Interviewer: The target is 2-amino-4-hydroxy-6-hydroxymethyldihydropteridine pyrophosphokinase from Epilithonimonas: MSYNDVILLLGSNINNPENNVKDALLEIEKKVGAIIAKSRVISTKPVEFDSFNIFCNIAIRIKTQFSPFRLLAEIKTIERSMGRLQDSSDLGVYNDRIIDIDIILYNNIRFISRKLVIPHAKNLYERDFAIGIIKQVQ

The starting design is a 70-residue minibinder: MKLKIVVDTKPGEITIRDSLNGKIILVVKKVGDDLTVVVPPSKDDPETQLALDFLYNESMKIVKIWAANQ

Where do they meet?

Designer: The binder's fourth strand, from Leu35 to Val39, forms backbone hydrogen bonds with target Arg110 and Ile112. On the binder's first helix, Asp53 hydrogen-bonds to target Ser67, while Tyr56 rests against target Ser67, Pro68, Phe69 and Phe111. All structures and binding effects here are computed and would need confirming by experiment. Each variant makes swaps in the template, the best binder so far.

Interviewer: What happens with S42W and L52M?

Designer: Predicted binding is essentially unchanged, so the template stays. Loop residue Ser42 only grazes target Arg114, whereas tryptophan reaches target Phe69, Ser113 and Lys115. Met52, on the helix, also meets that phenylalanine more fully than leucine does, but the extra contact brings no net gain.

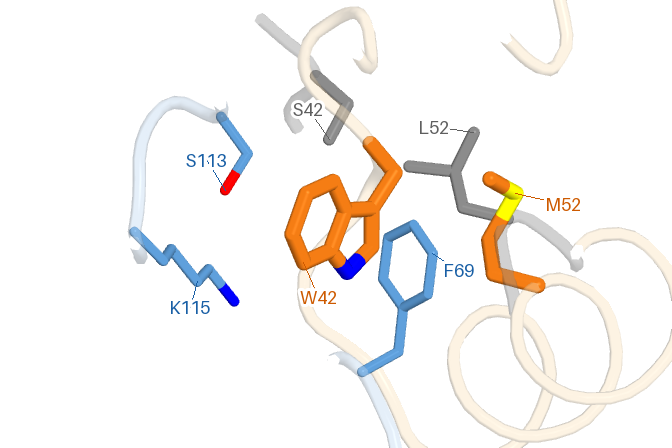
S42W and L52M, with old side chains in gray, new ones in orange, and target Phe69, Ser113 and Lys115 in blue. Throughout, dashed lines are the polar contacts of just the one model drawn; the discussion ignores those that don't recur across predictions.

Interviewer: And V39N with Q49E?

Designer: Predicted binding is reduced. Polar Asn39 loses valine's contacts with target Phe69 and Phe111 and its backbone bond to Ile112. That probably outweighs the new salt bridge from the helix's Glu49 to target Lys115.

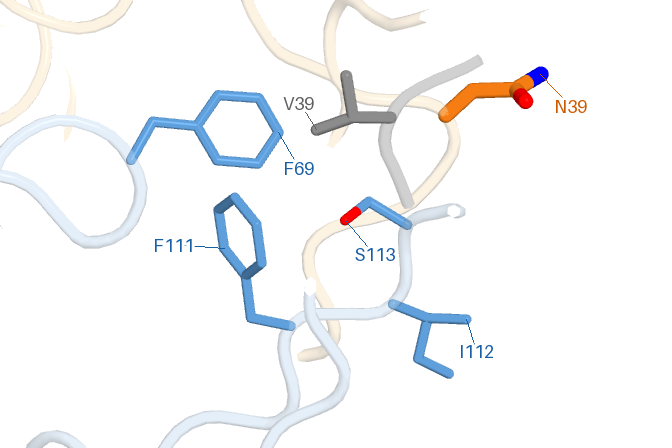
V39N beside target Phe69, Phe111, Ile112 and Ser113.

Interviewer: What about V37D?

Designer: It is predicted to be severely damaging. Val37 lies against target Phe111 and bonds to the backbone of Arg110 and Ile112. With aspartate, no reliable pose emerges, plausibly because a charge suits this nonpolar spot poorly.

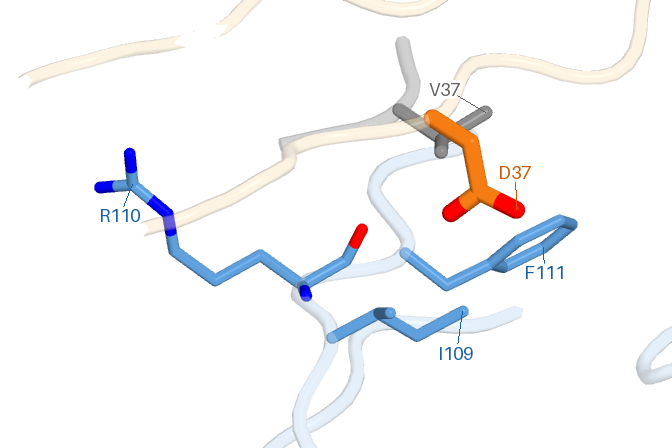
V37D near target Ile109, Arg110 and Phe111.

Interviewer: How does V37E fare with Q49E?

Designer: The modelled interaction gets much weaker. Glu37 keeps the bond to target Arg110 and touches Ile109, but leaves Phe111, and both backbone bonds to target Ile112 disappear. Glu49 again pairs with target Lys115, apparently too little to offset the disrupted strand.

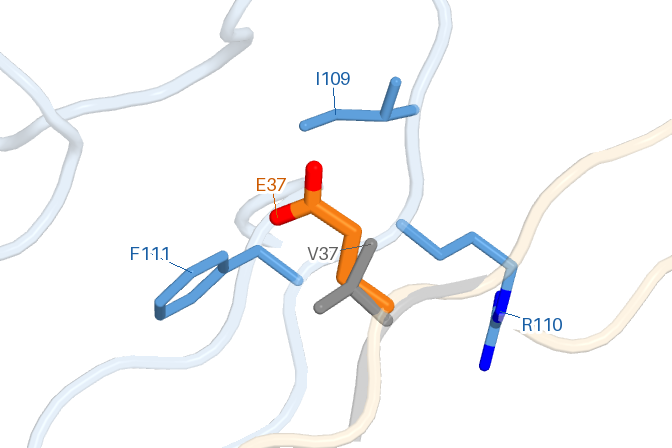
V37E with target Ile109, Arg110 and Phe111.

Interviewer: What does Y56R do?

Designer: It is predicted to diminish binding sharply. A flexible, positive side chain replaces the ring covering target Ser67, Pro68, Phe69 and Phe111, and the binder can no longer be placed with confidence.

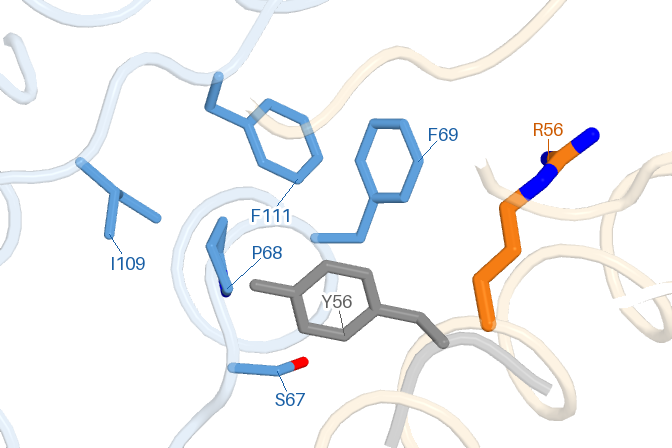
Y56R among target Ser67, Pro68, Phe69 and Phe111.

Interviewer: And D34E with F54E?

Designer: Predicted binding is improved, and both swaps enter the template. On the fourth strand, Glu34 reaches target Arg110, where the shorter aspartate has no lasting contact. Helix position 54 stays off the target before and after. A longer acid near arginine makes chemical sense, but neither swap is tested alone.

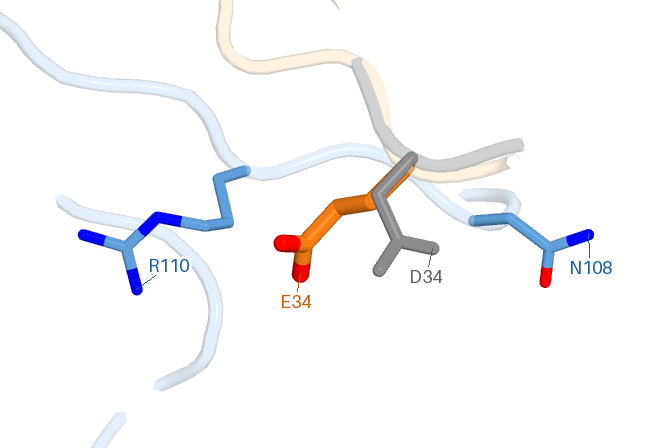
D34E beside target Asn108 and Arg110.

Interviewer: What comes of T9K and P41A?

Designer: The modelled interaction gets weaker. Position 9, on the first strand, stays off the target, and loop position 41 only brushes target Arg114 either way. Binder Tyr56 loses target Phe111 while other contacts form, so the cause is unclear.

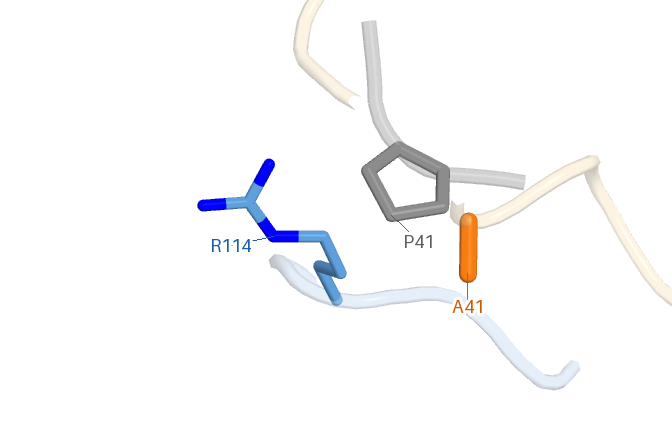
P41A near target Arg114.

Interviewer: How about V39L with Y56F?

Designer: Predicted binding is greatly reduced. The pair enlarges a strand residue facing target Phe69 and Phe111 and removes the helix tyrosine's hydroxyl. Both changes look conservative, yet no dependable pose remains to interpret.

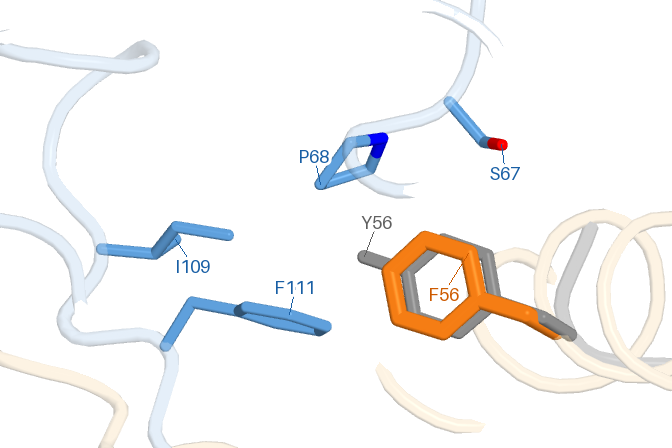
Y56F with target Ser67, Pro68, Ile109 and Phe111.

Interviewer: And S42N with D53N?

Designer: Together they are predicted to be very damaging. Position 42 remains out of contact. Asn53 keeps the hydrogen bond to target Ser67 and adds one to the Arg70 backbone, but binder Val38 and Tyr56 lose target Ile112 and Phe111, respectively. The lost packing or the lost charge may matter.

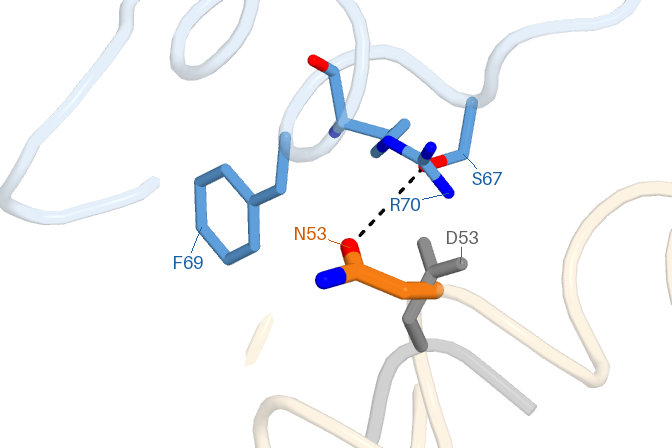
D53N beside target Ser67, Phe69 and Arg70.

Interviewer: What about V6E and S42H?

Designer: They are predicted to be tolerated, with no clear gain, and are not kept. First-strand position 6 stays off the target, while His42 gains contact with target Phe69. As with tryptophan, a ring in this loop seems to add little.

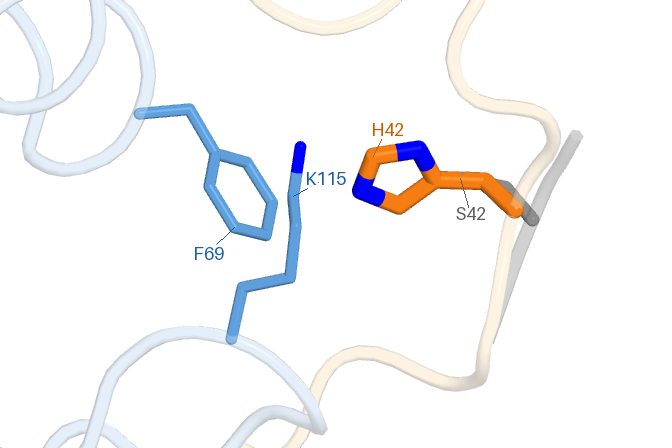
S42H near target Phe69 and Lys115.

Interviewer: How do T36I and N57H fare?

Designer: The modelled interaction becomes far weaker. Strand position 36 lies against target Arg110 with either side chain. On the helix, Asn57 only skims target Ser67, whereas histidine bonds to the backbone of target Gln65. Binder Tyr56 loses target Phe111, but the contacts single out neither swap.

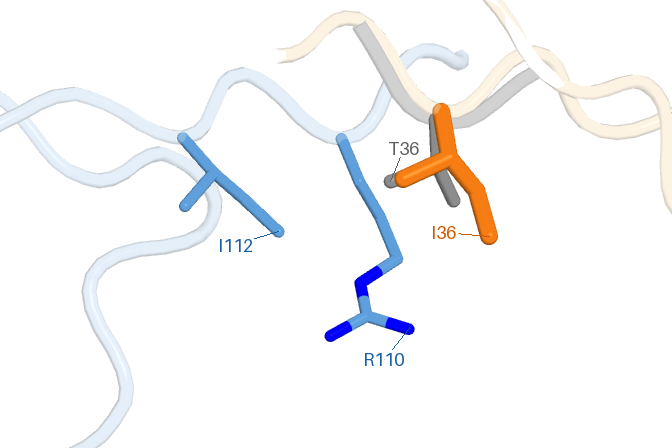
T36I with target Arg110 and Ile112.

Interviewer: What does V39L do alone?

Designer: It is predicted to diminish binding greatly. Leucine retains the contacts with target Phe69 and Phe111 and the backbone bond to Ile112, so these don't explain the drop. Valine's compact, branched shape may fit this strand better. This swap could also account for the earlier result with Y56F.

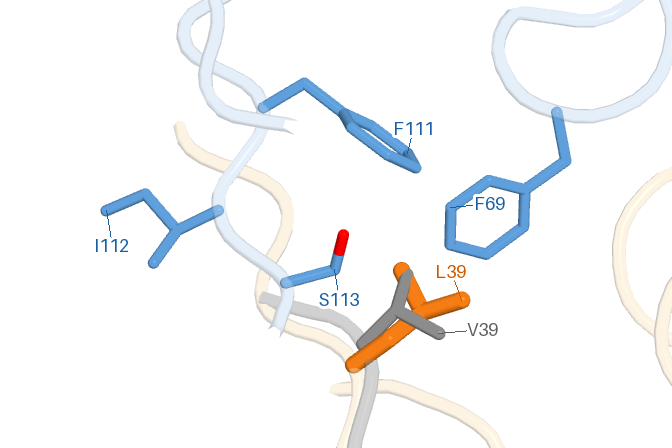
V39L beside target Phe69, Phe111, Ile112 and Ser113.

Interviewer: And V39N with Y56L?

Designer: Predicted binding is sharply reduced. Asn39 keeps its backbone bond but trades target Phe69 and Phe111 for Ser113. Leu56 touches those two rings while giving up target Ser67 and Pro68. Again, a polar residue at binder position 39 seems a poor match.

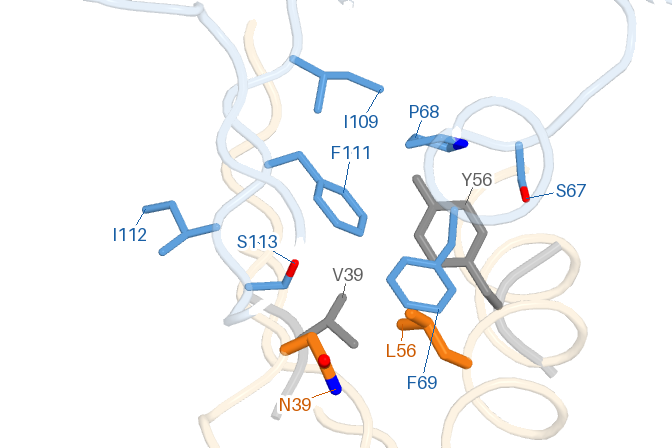
V39N and Y56L among target Ser67, Pro68, Phe69, Phe111 and Ser113.

Interviewer: What happens with L35D and Y56R?

Designer: This variant is predicted to be highly damaging. Leu35 normally pairs with the backbone of target Arg110, but here no trustworthy pose forms. Y56R does that alone, so the aspartate's share is unknown.

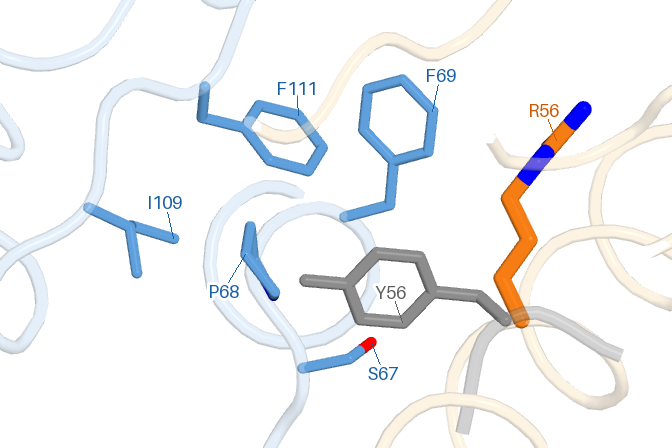
Y56R near target Ser67, Pro68, Phe69 and Phe111.

Interviewer: How about V39A and N57L?

Designer: The modelled interaction gets much weaker. Ala39 keeps valine's partners, though it offers them less surface, and Leu57 only grazes target Asn4, Gln65 and Tyr106. Binder Val38 also loses target Ile112. Looser packing along the strand is one possible reason.

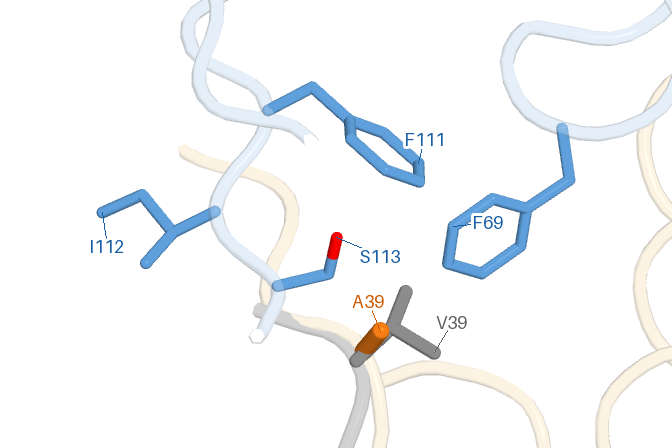
V39A with target Phe69, Phe111, Ile112 and Ser113.

Interviewer: What about I5V and N57E?

Designer: They are predicted to boost binding, and both join the template. First-strand position 5 has no lasting target contact either way. Glu57 takes over the hydrogen bond to target Ser67 from binder Asp53, while binder Tyr56 shifts from target Ser67 and Pro68 to Phe69. Binder Leu35 and Val39 gain target Ile109 and Ser113, respectively. The glutamate looks the likelier contributor, though it isn't isolated.

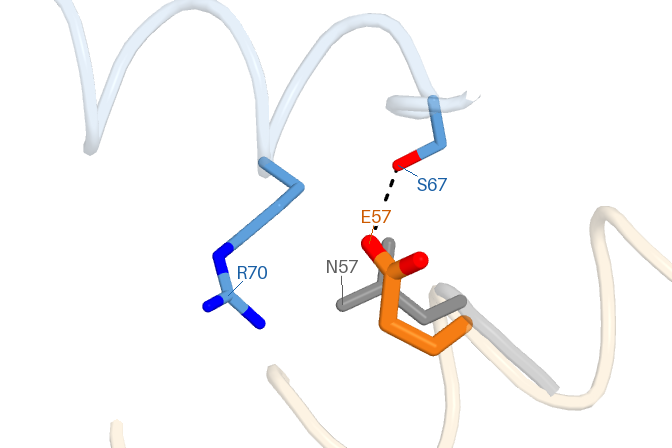
N57E beside target Ser67 and Arg70, with the old binder laid onto the new pose.

Interviewer: And L35D with Q49L?

Designer: Predicted binding is greatly reduced. Asp35 keeps its backbone bond but loses leucine's nonpolar contact with target Ile109. In this template Gln49 hydrogen-bonds to target Lys115, which leucine cannot do, and Leu49 meets target Leu72 and Ala73 instead. The pose shifts, and binder Val39 loses target Phe111 and Ser113.

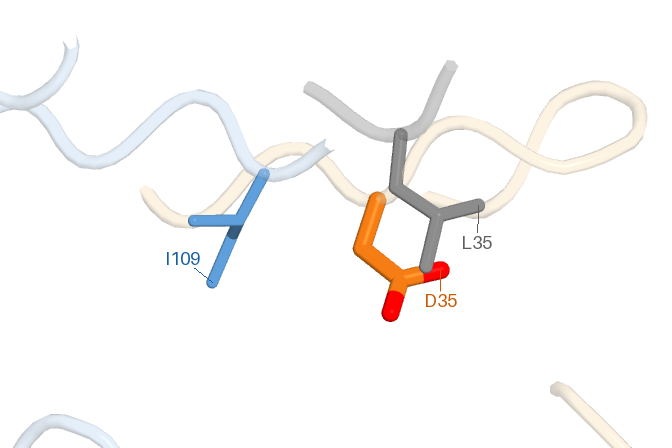
L35D near target Ile109.

Interviewer: What do Q49L and E57N do?

Designer: They are predicted to diminish binding steeply. Both helix positions lose their hydrogen bonds, to target Lys115 and Ser67 respectively. Binder Asp44 and Asp53 pick up those partners, apparently without making up the difference.

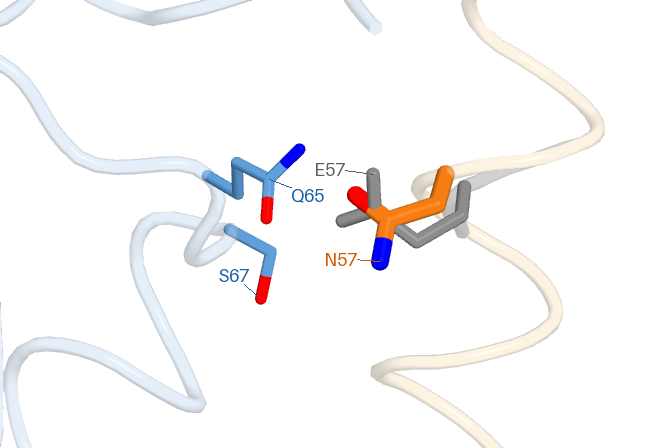
E57N near target Gln65 and Ser67, with the old binder overlaid on the new pose.

Interviewer: How does Y56E fare?

Designer: It is predicted to be advantageous and enters the template. Tyr56 by now rests only on target Phe69. Glutamate keeps that contact and adds hydrogen bonds to target Ser67 and the Phe69 backbone. Nearby, binder Glu57 trades its bond to target Ser67 for simple contact, Leu52 meets target Phe69, and Asp53 forms a salt bridge with target Lys115. The spot seems to suit a hydrogen-bond acceptor, which would also fit arginine's poor showing in earlier templates.

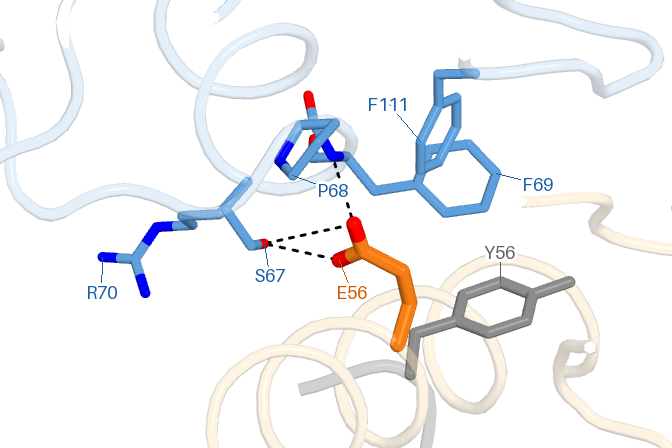
Y56E among target Ser67, Pro68, Phe69, Arg70 and Phe111.

Interviewer: Which design comes out best overall?

Designer: The one carrying I5V, D34E, F54E, Y56E and N57E. Its predicted binding is much improved over the start, and its interface is modelled with confidence. Its sequence is: MKLKVVVDTKPGEITIRDSLNGKIILVVKKVGDELTVVVPPSKDDPETQLALDELEEESMKIVKIWAANQ

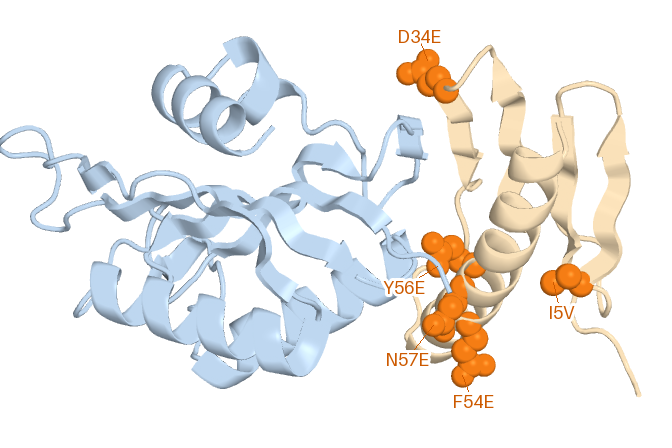
The whole final complex, with the target pale blue, the binder pale orange and side chains that differ from the start as orange spheres.

Interviewer: So what does this target want from a binder?

Designer: The predictions favor a strand, binder positions 35 to 39, paired with the backbone of target Arg110 and Ile112. They favor valine at 37 and 39, covering target Phe111 and, from 39, Phe69. Leu35 adds nonpolar contact with target Ile109, and Glu34 and Thr36 lie against target Arg110, though the evidence for these three comes from paired swaps.

On the helix, they favor polar and acidic side chains: Gln49 and Asp53 toward target Lys115, Glu56 accepting hydrogen bonds from target Ser67 and the Phe69 backbone, and Glu57 forming a salt bridge with target Arg70. Among these, only Glu56 shows its predicted benefit as a single swap.

They argue against acids at binder position 37, and probably 35, against arginine at 56, and against replacing Val39, even with leucine. Larger rings at loop position 42 add contact without improving predicted binding.